# Designing a minibinder for an RNA polymerase sigma factor

The target is an RNA polymerase sigma factor.

Target sequence: MEKQRDTEISDWYQLHGDAVLSFILIMVRDYQLAEDLTQETFVKAYRFFESFNYQSNEKTWLFTIARNITFDYMRKKKPIQLLKEMFMIKKDETPSPEEFVLMKEDSKELYLALSKMKTNYKEVIVLRKIKGFSIEETCKILQWSESKVKITLHRALSELENRLKRSDFQ

Starting binder: LDARFAHATDDDVNAQLRDAFRFHHDYKREHGEEGARRITPLFVAQLGTARKMLENVEERRRRQ

Folding the sequences together gives this model.
């Protein structure tokens, strides 16, 4: 194995680690869990570095791994120990200062609105409008067709607007 | 192959990697982005240790 893996993964973690963390955090709303899943994302990236397909950039590849890890965790019925920790989730809590800072482009109001939305809607808004991934990159990350990305984004933006309620008229 | 890690497991590799990423995250939070950049040589060395473990794990896998 080449030392280039060590240097590149170090660079990728320093460059993209916070973006991956903030993406996962919106999905799971648990800062410690989001940190753990971020670490698992980069563990996978390190171990499968030689499988990296240079036809996409590393950021897209990292976000694909992050989504897969997060969904695998959520879909596999959260281990019983983690379910017992769900009593922390019963609290409808405002993001901590640390969570809010990591969401640098988010206002508190925007973050709260996103957190109440369905996972698919949150993902497509975050990837397309906050993280700035192209439609093509978003398709790769989500494993969706281009039409599904466009349709879901349209519906998600409509729901987000309703939750923000910025109109002076009723 | 590094003889120190002749018995390393996949779990050992994962633990070493997790410790490295956790260390860098915590260090950045405590010492800022500039401090984190200055500690990069240690971070890369931690990843290098995980690489040596992984080389042993993969070699044993090939023999089986």
């Amino acid at each position: 194995m080449e030392k280039q893996r060590d240097t590149e993964i170090s660079d990728w973690y320093q460059l993209h680690g916070d973006a991956v963390l903030s993406f996962i955090l919106i999905m799971v709303r648990d800062y410690q869990l989001a940190e753990d899943l971020t670490q698992e994302t980069f563990v996978k990236a390190y171990r499968f570095f030689e499988s990296f397909n240079y036809q996409s950039n590393e950021k897209t590849w990292l976000f694909t791994i992050a989504r897969n890890i997060t969904f695998d965790y959520m879909r596999k019925k959260k281990p019983i120990q983690l379910l017992k920790e769900m009593f922390m989730i019963k609290k409808d809590e405002t993001p901590s200062p640390e969570e809010f800072v990591l969401m640098k482009e988010d206002s508190k109001e925007l973050y709260l609105a996103l957190s109440k939305m369905k996972t698919n809607y949150k993902e497509v808004i975050v990837l397309r409008k906050i993280k700035g991934f192209s439609i093509e990159e978003t398709c790769k990350i989500l494993q969706w067709s281009e039409s599904k990305v466009k349709i879901t984004l349209h519906r998600a933006l409509s729901e987000l607007e309703n939750r923000l309620k910025r109109s002076d008229f009723q | 192959l590094d003889a120190r890690f002749a018995h390393a497991t996949d779990d050992d590799v994962n633990a070493q990697l997790r410790d490295a990423f956790r260390f860098h995250h915590d260090y950045k939070r405590e010492h800022g982005e500039e401090g984190a950049r200055r500690i990069t040589p240690l971070f890369v060395a931690q990843l290098g240790t995980a690489r040596k473990m992984l080389e042993n794990v993969e070699e044993r896998r090939r023999r089986q």

Every structure and binding effect here, however plausible, is computed rather than measured.

## Variant 1

Substituting H25Q and T40S in the starting binder is predicted to destabilize the complex. In the parent, H25 lies against the target's E35 and hydrogen bonds to it, while T40 hydrogen bonds to the target's Q14. Both replacements can still form hydrogen bonds, so shape may matter too, but the variant has no reliable pose to inspect. The starting binder remains the parent.

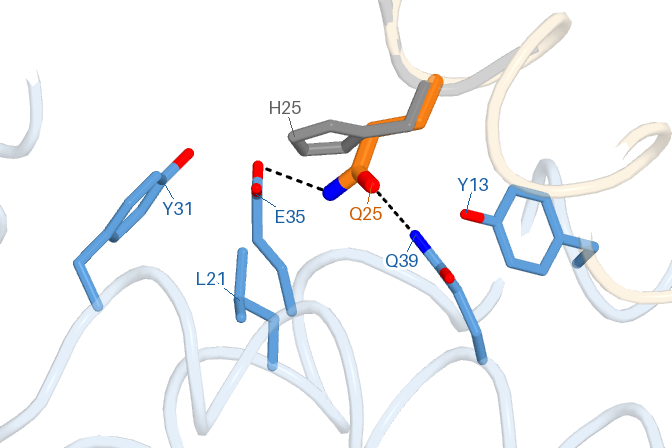
H25Q, with the old side chain in gray, the new one in orange and target residues, including Y31, E35 and Q39, in blue. Here and below, any dashes link polar atoms that lie close in one sampled model; some don't hold up in repeat predictions, and the text doesn't count them.

## Variant 2

D19A with V44I is predicted to stabilize the complex. Position 19, on the first helix, makes no lasting target contact in either form. On the second helix, V44 only grazes the target's D6, T7 and S10, whereas I44 settles against S10. Isoleucine's extra carbon may close a gap, though alanine's preference for helices could also contribute. This variant becomes the parent.

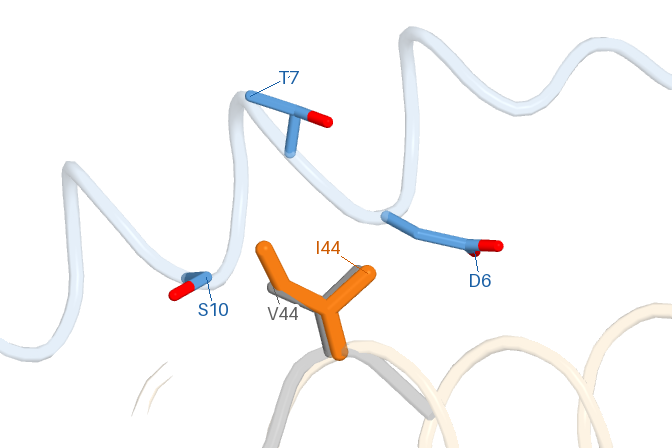
V44I beside the target's D6, T7 and S10.

## Variant 3

Together, L47F and R51K are predicted to destabilize the complex. F47 keeps the leucine's packing against the target's D6, I9, S10 and Y46, but loses a backbone hydrogen bond with Y46. R51 had its own backbone hydrogen bond with Y46, a salt bridge to D6 and contacts with M1 and K3. K51 just rests against the target's E2.

Elsewhere, the binder's D10 and N14 gain contacts, but its E55 comes near the like-charged E2. The lost polar bonds probably outweigh the gains, and the parent stays.

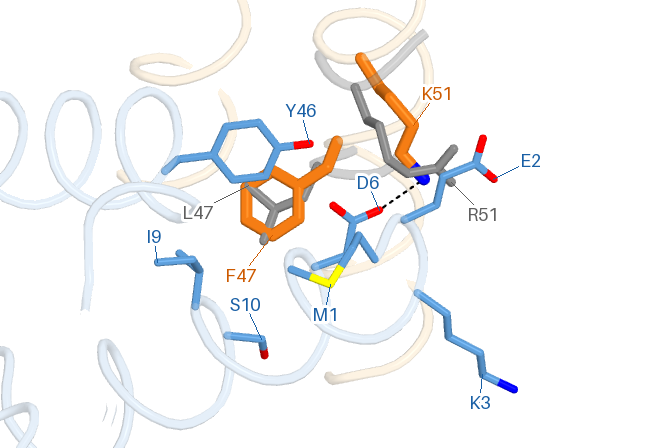
L47F and R51K among target residues including E2, D6, S10 and Y46.

## Variant 4

R60K is predicted to leave the stability of the complex essentially unchanged. This second-helix position keeps its positive charge, and neither side chain steadily touches the target. The substitution is not adopted here.

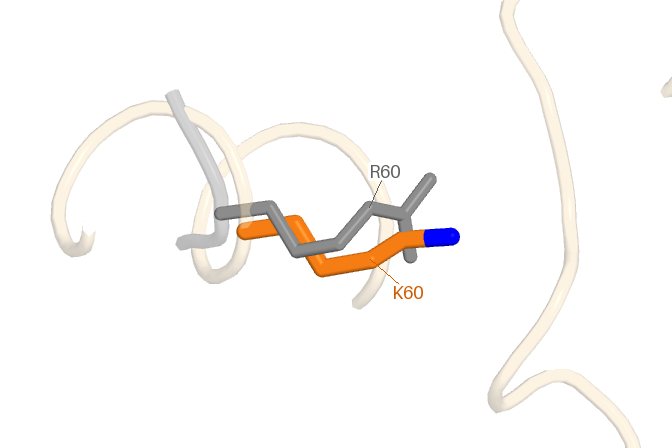
R60K, with no target residue near enough to draw.

## Variant 5

The pair V13A and R18Q is predicted to destabilize the complex greatly. In the parent's first helix, V13 leans on the target's R47 and R18 forms a salt bridge with its E40. Alanine offers less packing surface and glutamine has no charge, so either loss could explain why no dependable pose emerges. The parent is kept.

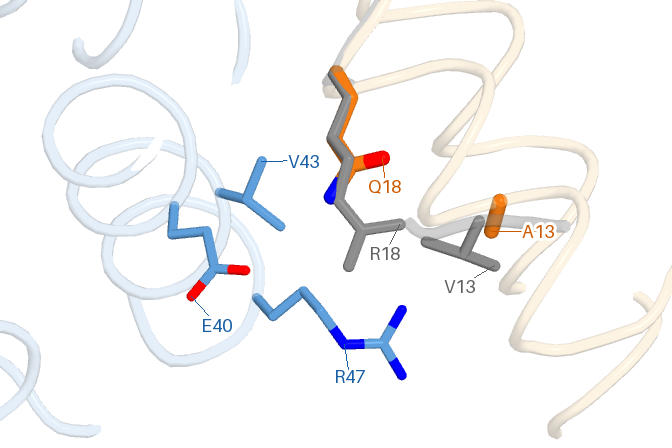
R18Q and V13A facing the target's E40, V43 and R47.

## Variant 6

A large destabilization is predicted for R29A with I44A. The parent's R29 forms salt bridges with the target's E35 and E98, and I44 sits against its S10. Alanine can supply neither the charge nor the reach. The variant's placement is uncertain, the two effects cannot be separated, and both substitutions are dropped.

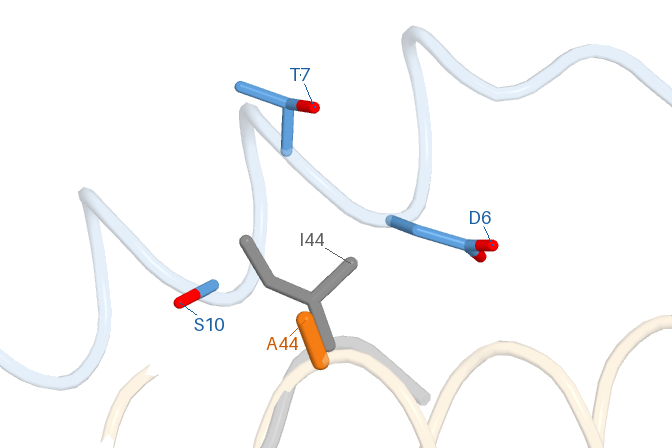
I44A next to the target's D6, T7 and S10.

## Variant 7

Combining L54H and E58M is predicted to destabilize the complex severely. L54 and E58, a turn apart on the second helix, both contact the target's M1 in the parent. A polar histidine ring may suit that greasy side chain less than leucine does, while E58M removes a charge. With no trustworthy pose, the cause stays open, and the parent stands.

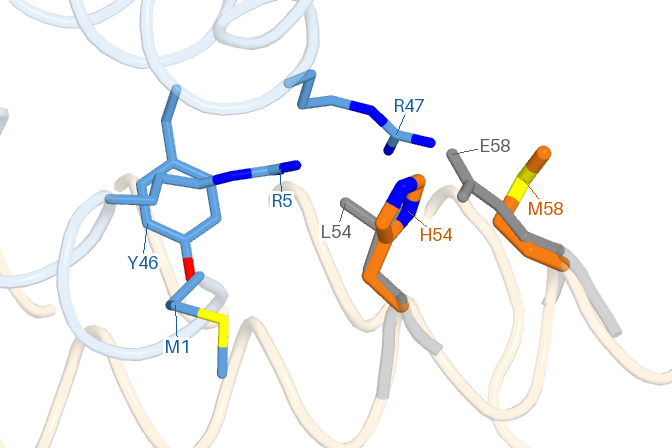
L54H and E58M near the target's M1, R5, Y46 and R47.

## Variant 8

With L17Q and E55Y, the complex is predicted to be far less stable. The parent's L17 nestles against the target's V43 and Y46, and E55 touches its M1. A polar amide is a plausible misfit on the hydrophobic patch, although the bulky tyrosine could also interfere. The variant cannot be placed reliably and is set aside.

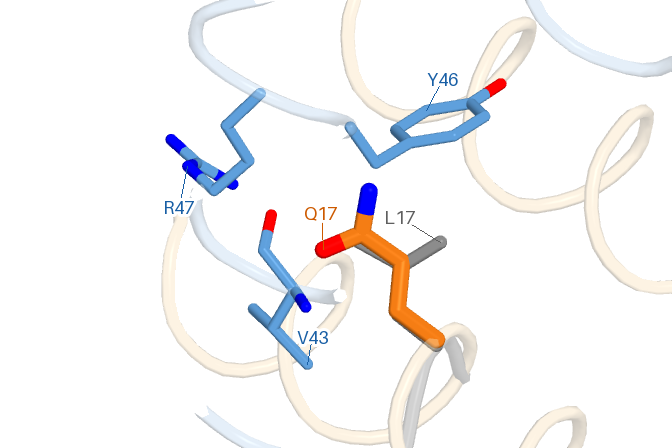
L17Q laid onto the parent's pose, with the target's V43, Y46 and R47.

## Variant 9

On its own, L54A is predicted to destabilize the complex. Leucine reaches the target's M1, but alanine holds no steady contact. The binder's N14 and L17 pick up packing with the target's V43 and R47, respectively, while H25 stops packing against the target's E35. The leucine appears to help seat the binder, and it stays.

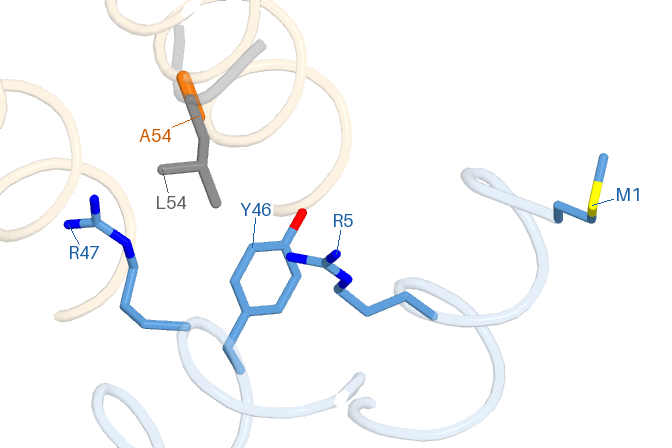
L54A with the target's M1, R5, Y46 and R47.

## Variant 10

A3P together with R60K is predicted to stabilize the complex. Neither position has a persistent target contact before or after, so contacts do not explain the gain. Since R60K alone made little difference to this same parent, A3P is the likelier source, perhaps because proline stiffens the binder's N-terminal loop. Both substitutions pass into the new parent.

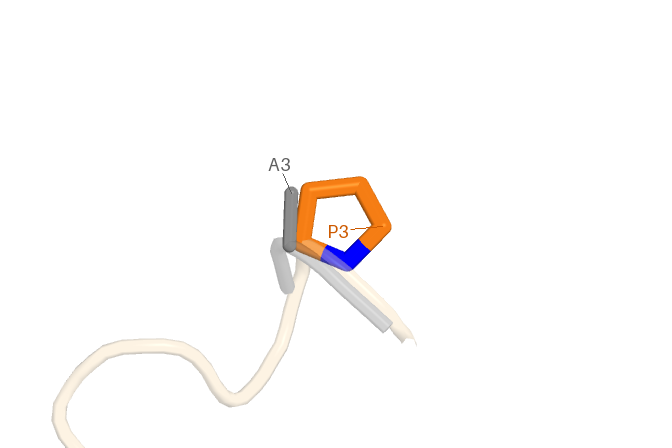
A3P, with no target residue close enough to show.

## Variant 11

The single substitution Y27A is predicted to stabilize the complex. Neither tyrosine nor alanine at this first-helix position steadily engages the target, so the interface offers no direct explanation. Alanine may favor the helix or change how the binder's helices sit together. This variant takes over as parent.

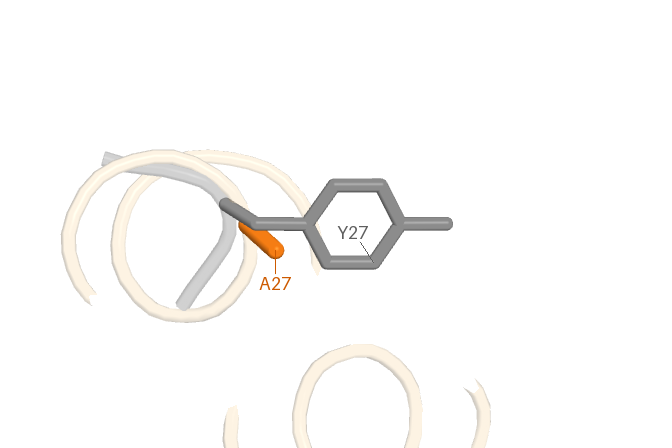
Y27A, with no target residue within drawing range.

## Variant 12

R51M plus L54F is predicted to destabilize the complex sharply. The parent's R51 lies along the target's M1, K3 and D6, with a salt bridge to D6 and a backbone hydrogen bond involving Y46. L54 contacts the target's M1 and R47. Methionine cannot form the salt bridge, and phenylalanine may crowd the leucine's site, but no credible pose is available to check either idea. The parent is unchanged.

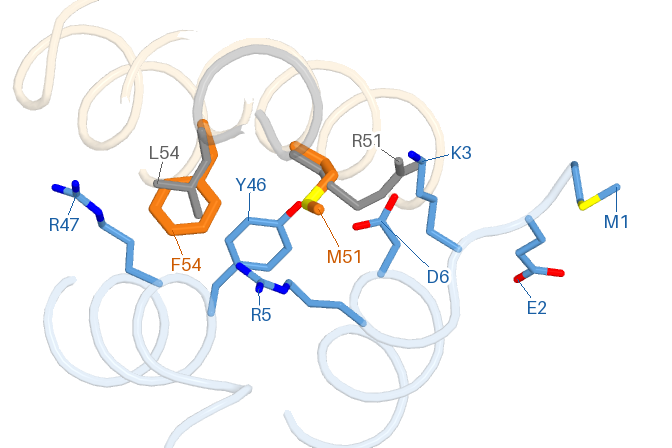
R51M and L54F among target residues including M1, D6, Y46 and R47.

## Variant 13

Pairing F21N with F43M is predicted to leave the complex much less stable. In the parent, F21 fits among the target's I9, Y13, F42 and V43 and makes a backbone hydrogen bond with Y13. F43 meets the target's S10 and Y13 from the other helix. Removing both rings probably strips away much of the packing around Y13. The binding pose becomes uncertain, and neither substitution is kept.

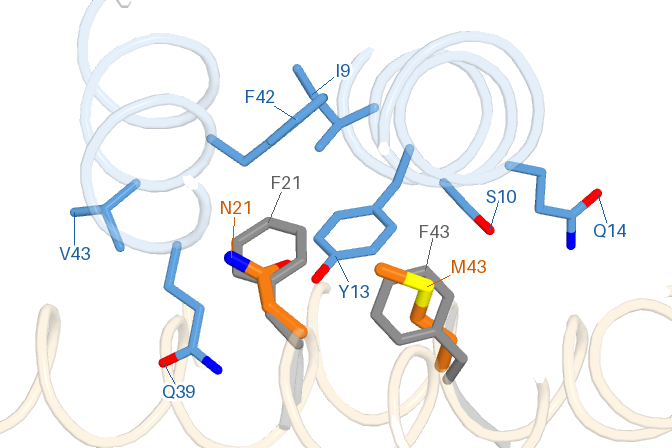
F21N and F43M with target residues including I9, S10, Y13, F42 and V43.

## Variant 14

F21N alone is also predicted to destabilize the complex greatly. Even with the binder's F43 intact, no reliable pose is found. Small, polar asparagine presumably cannot fill the hydrophobic site formed by the target's I9, Y13, F42 and V43. This substitution could account for the previous result by itself, leaving the effect of F43M unknown. The parent retains F21.

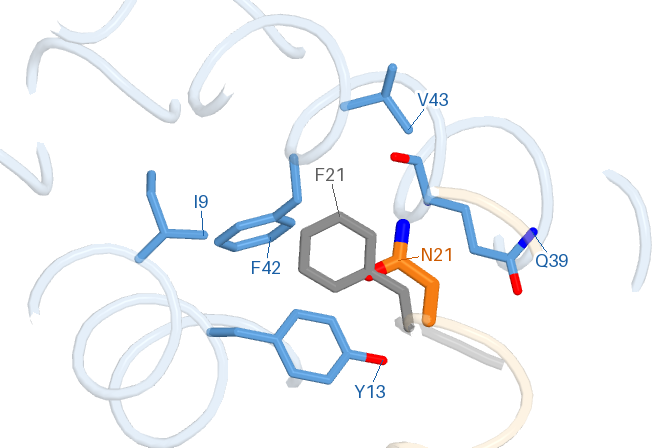
F21N laid onto the parent's pose, with the target's I9, Y13, Q39, F42 and V43.

## Variant 15

For L17Y with R51Y, the prediction is a strongly destabilized complex. In the parent, L17 covers the target's V43 and Y46, and R51 bonds with its D6 and Y46. Tyrosine may be too bulky at the first position and lacks the charge for a salt bridge at the second. Without a convincing pose, neither can be singled out, and the parent carries on.

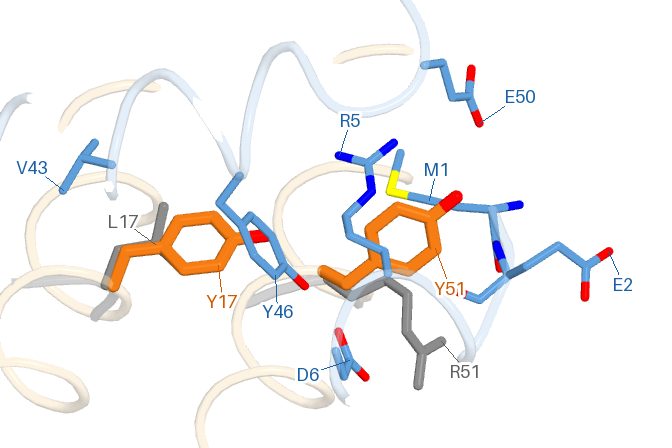
R51Y and L17Y laid onto the parent's pose, with target residues including D6, V43 and Y46.

## Variant 16

L17R and L54F together are predicted to destabilize the complex heavily. The parent's L17 contacts the target's V43 and Y46, and L54 contacts its M1 and R47. Arginine would bring a charge onto a hydrophobic patch near the positive R47, and phenylalanine may fit poorly. The pose is again unresolved, so the parent is retained.

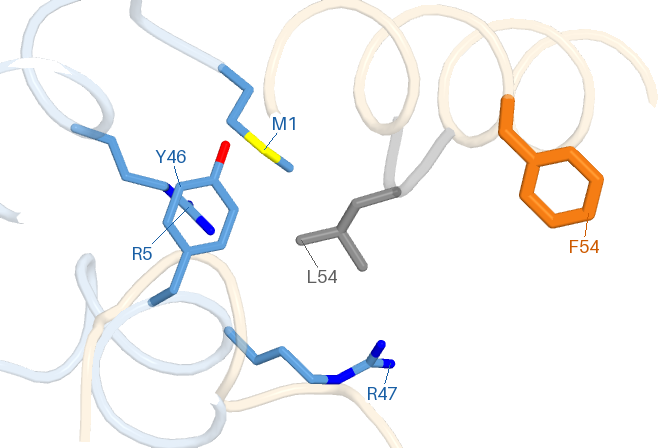
L54F laid onto the parent's pose, with the target's M1, R5, Y46 and R47.

## What this target wants from a binder

The best design is variant 11, which carries A3P, D19A, Y27A, V44I and R60K. Its modelled interface is well defined, and its complex is predicted to be far more stable than the starting one.

Final binder: LDPRFAHATDDDVNAQLRAAFRFHHDAKREHGEEGARRITPLFIAQLGTARKMLENVEEKRRRQ

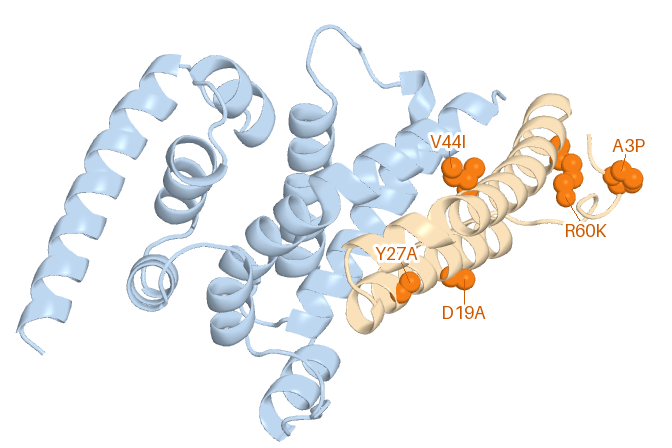
The final complex, with the target in pale blue, the binder in pale orange and the side chains that differ from the start as orange spheres.

The predictions favor a hydrophobic center. The clearest case is the binder's F21, whose ring sits among the target's I9, Y13, F42 and V43. They also favor leucine at binder position 54, against the target's M1, and at position 17, against its V43 and Y46, although L17 is only ever changed alongside another residue. The binder's F43, I44 and L47 extend the packing around the target's S10.

Around that center, the predictions favor keeping the polar partners. The binder's R51, R18, K28 and D10 form salt bridges with the target's D6, E40, D18 and R47, respectively, and its H25 and T40 hydrogen bond to E35 and Q14. Support here is less direct, since K28 and D10 are untested and the rest change only in pairs.

The changes to avoid, on these predictions, are a small polar residue at binder position 21, trimming L54, replacing R51, and polar or bulkier residues in place of the interface leucines. Positions away from the target also deserve attention: proline at 3 and alanine at 27 both come with predicted gains despite making no steady contact.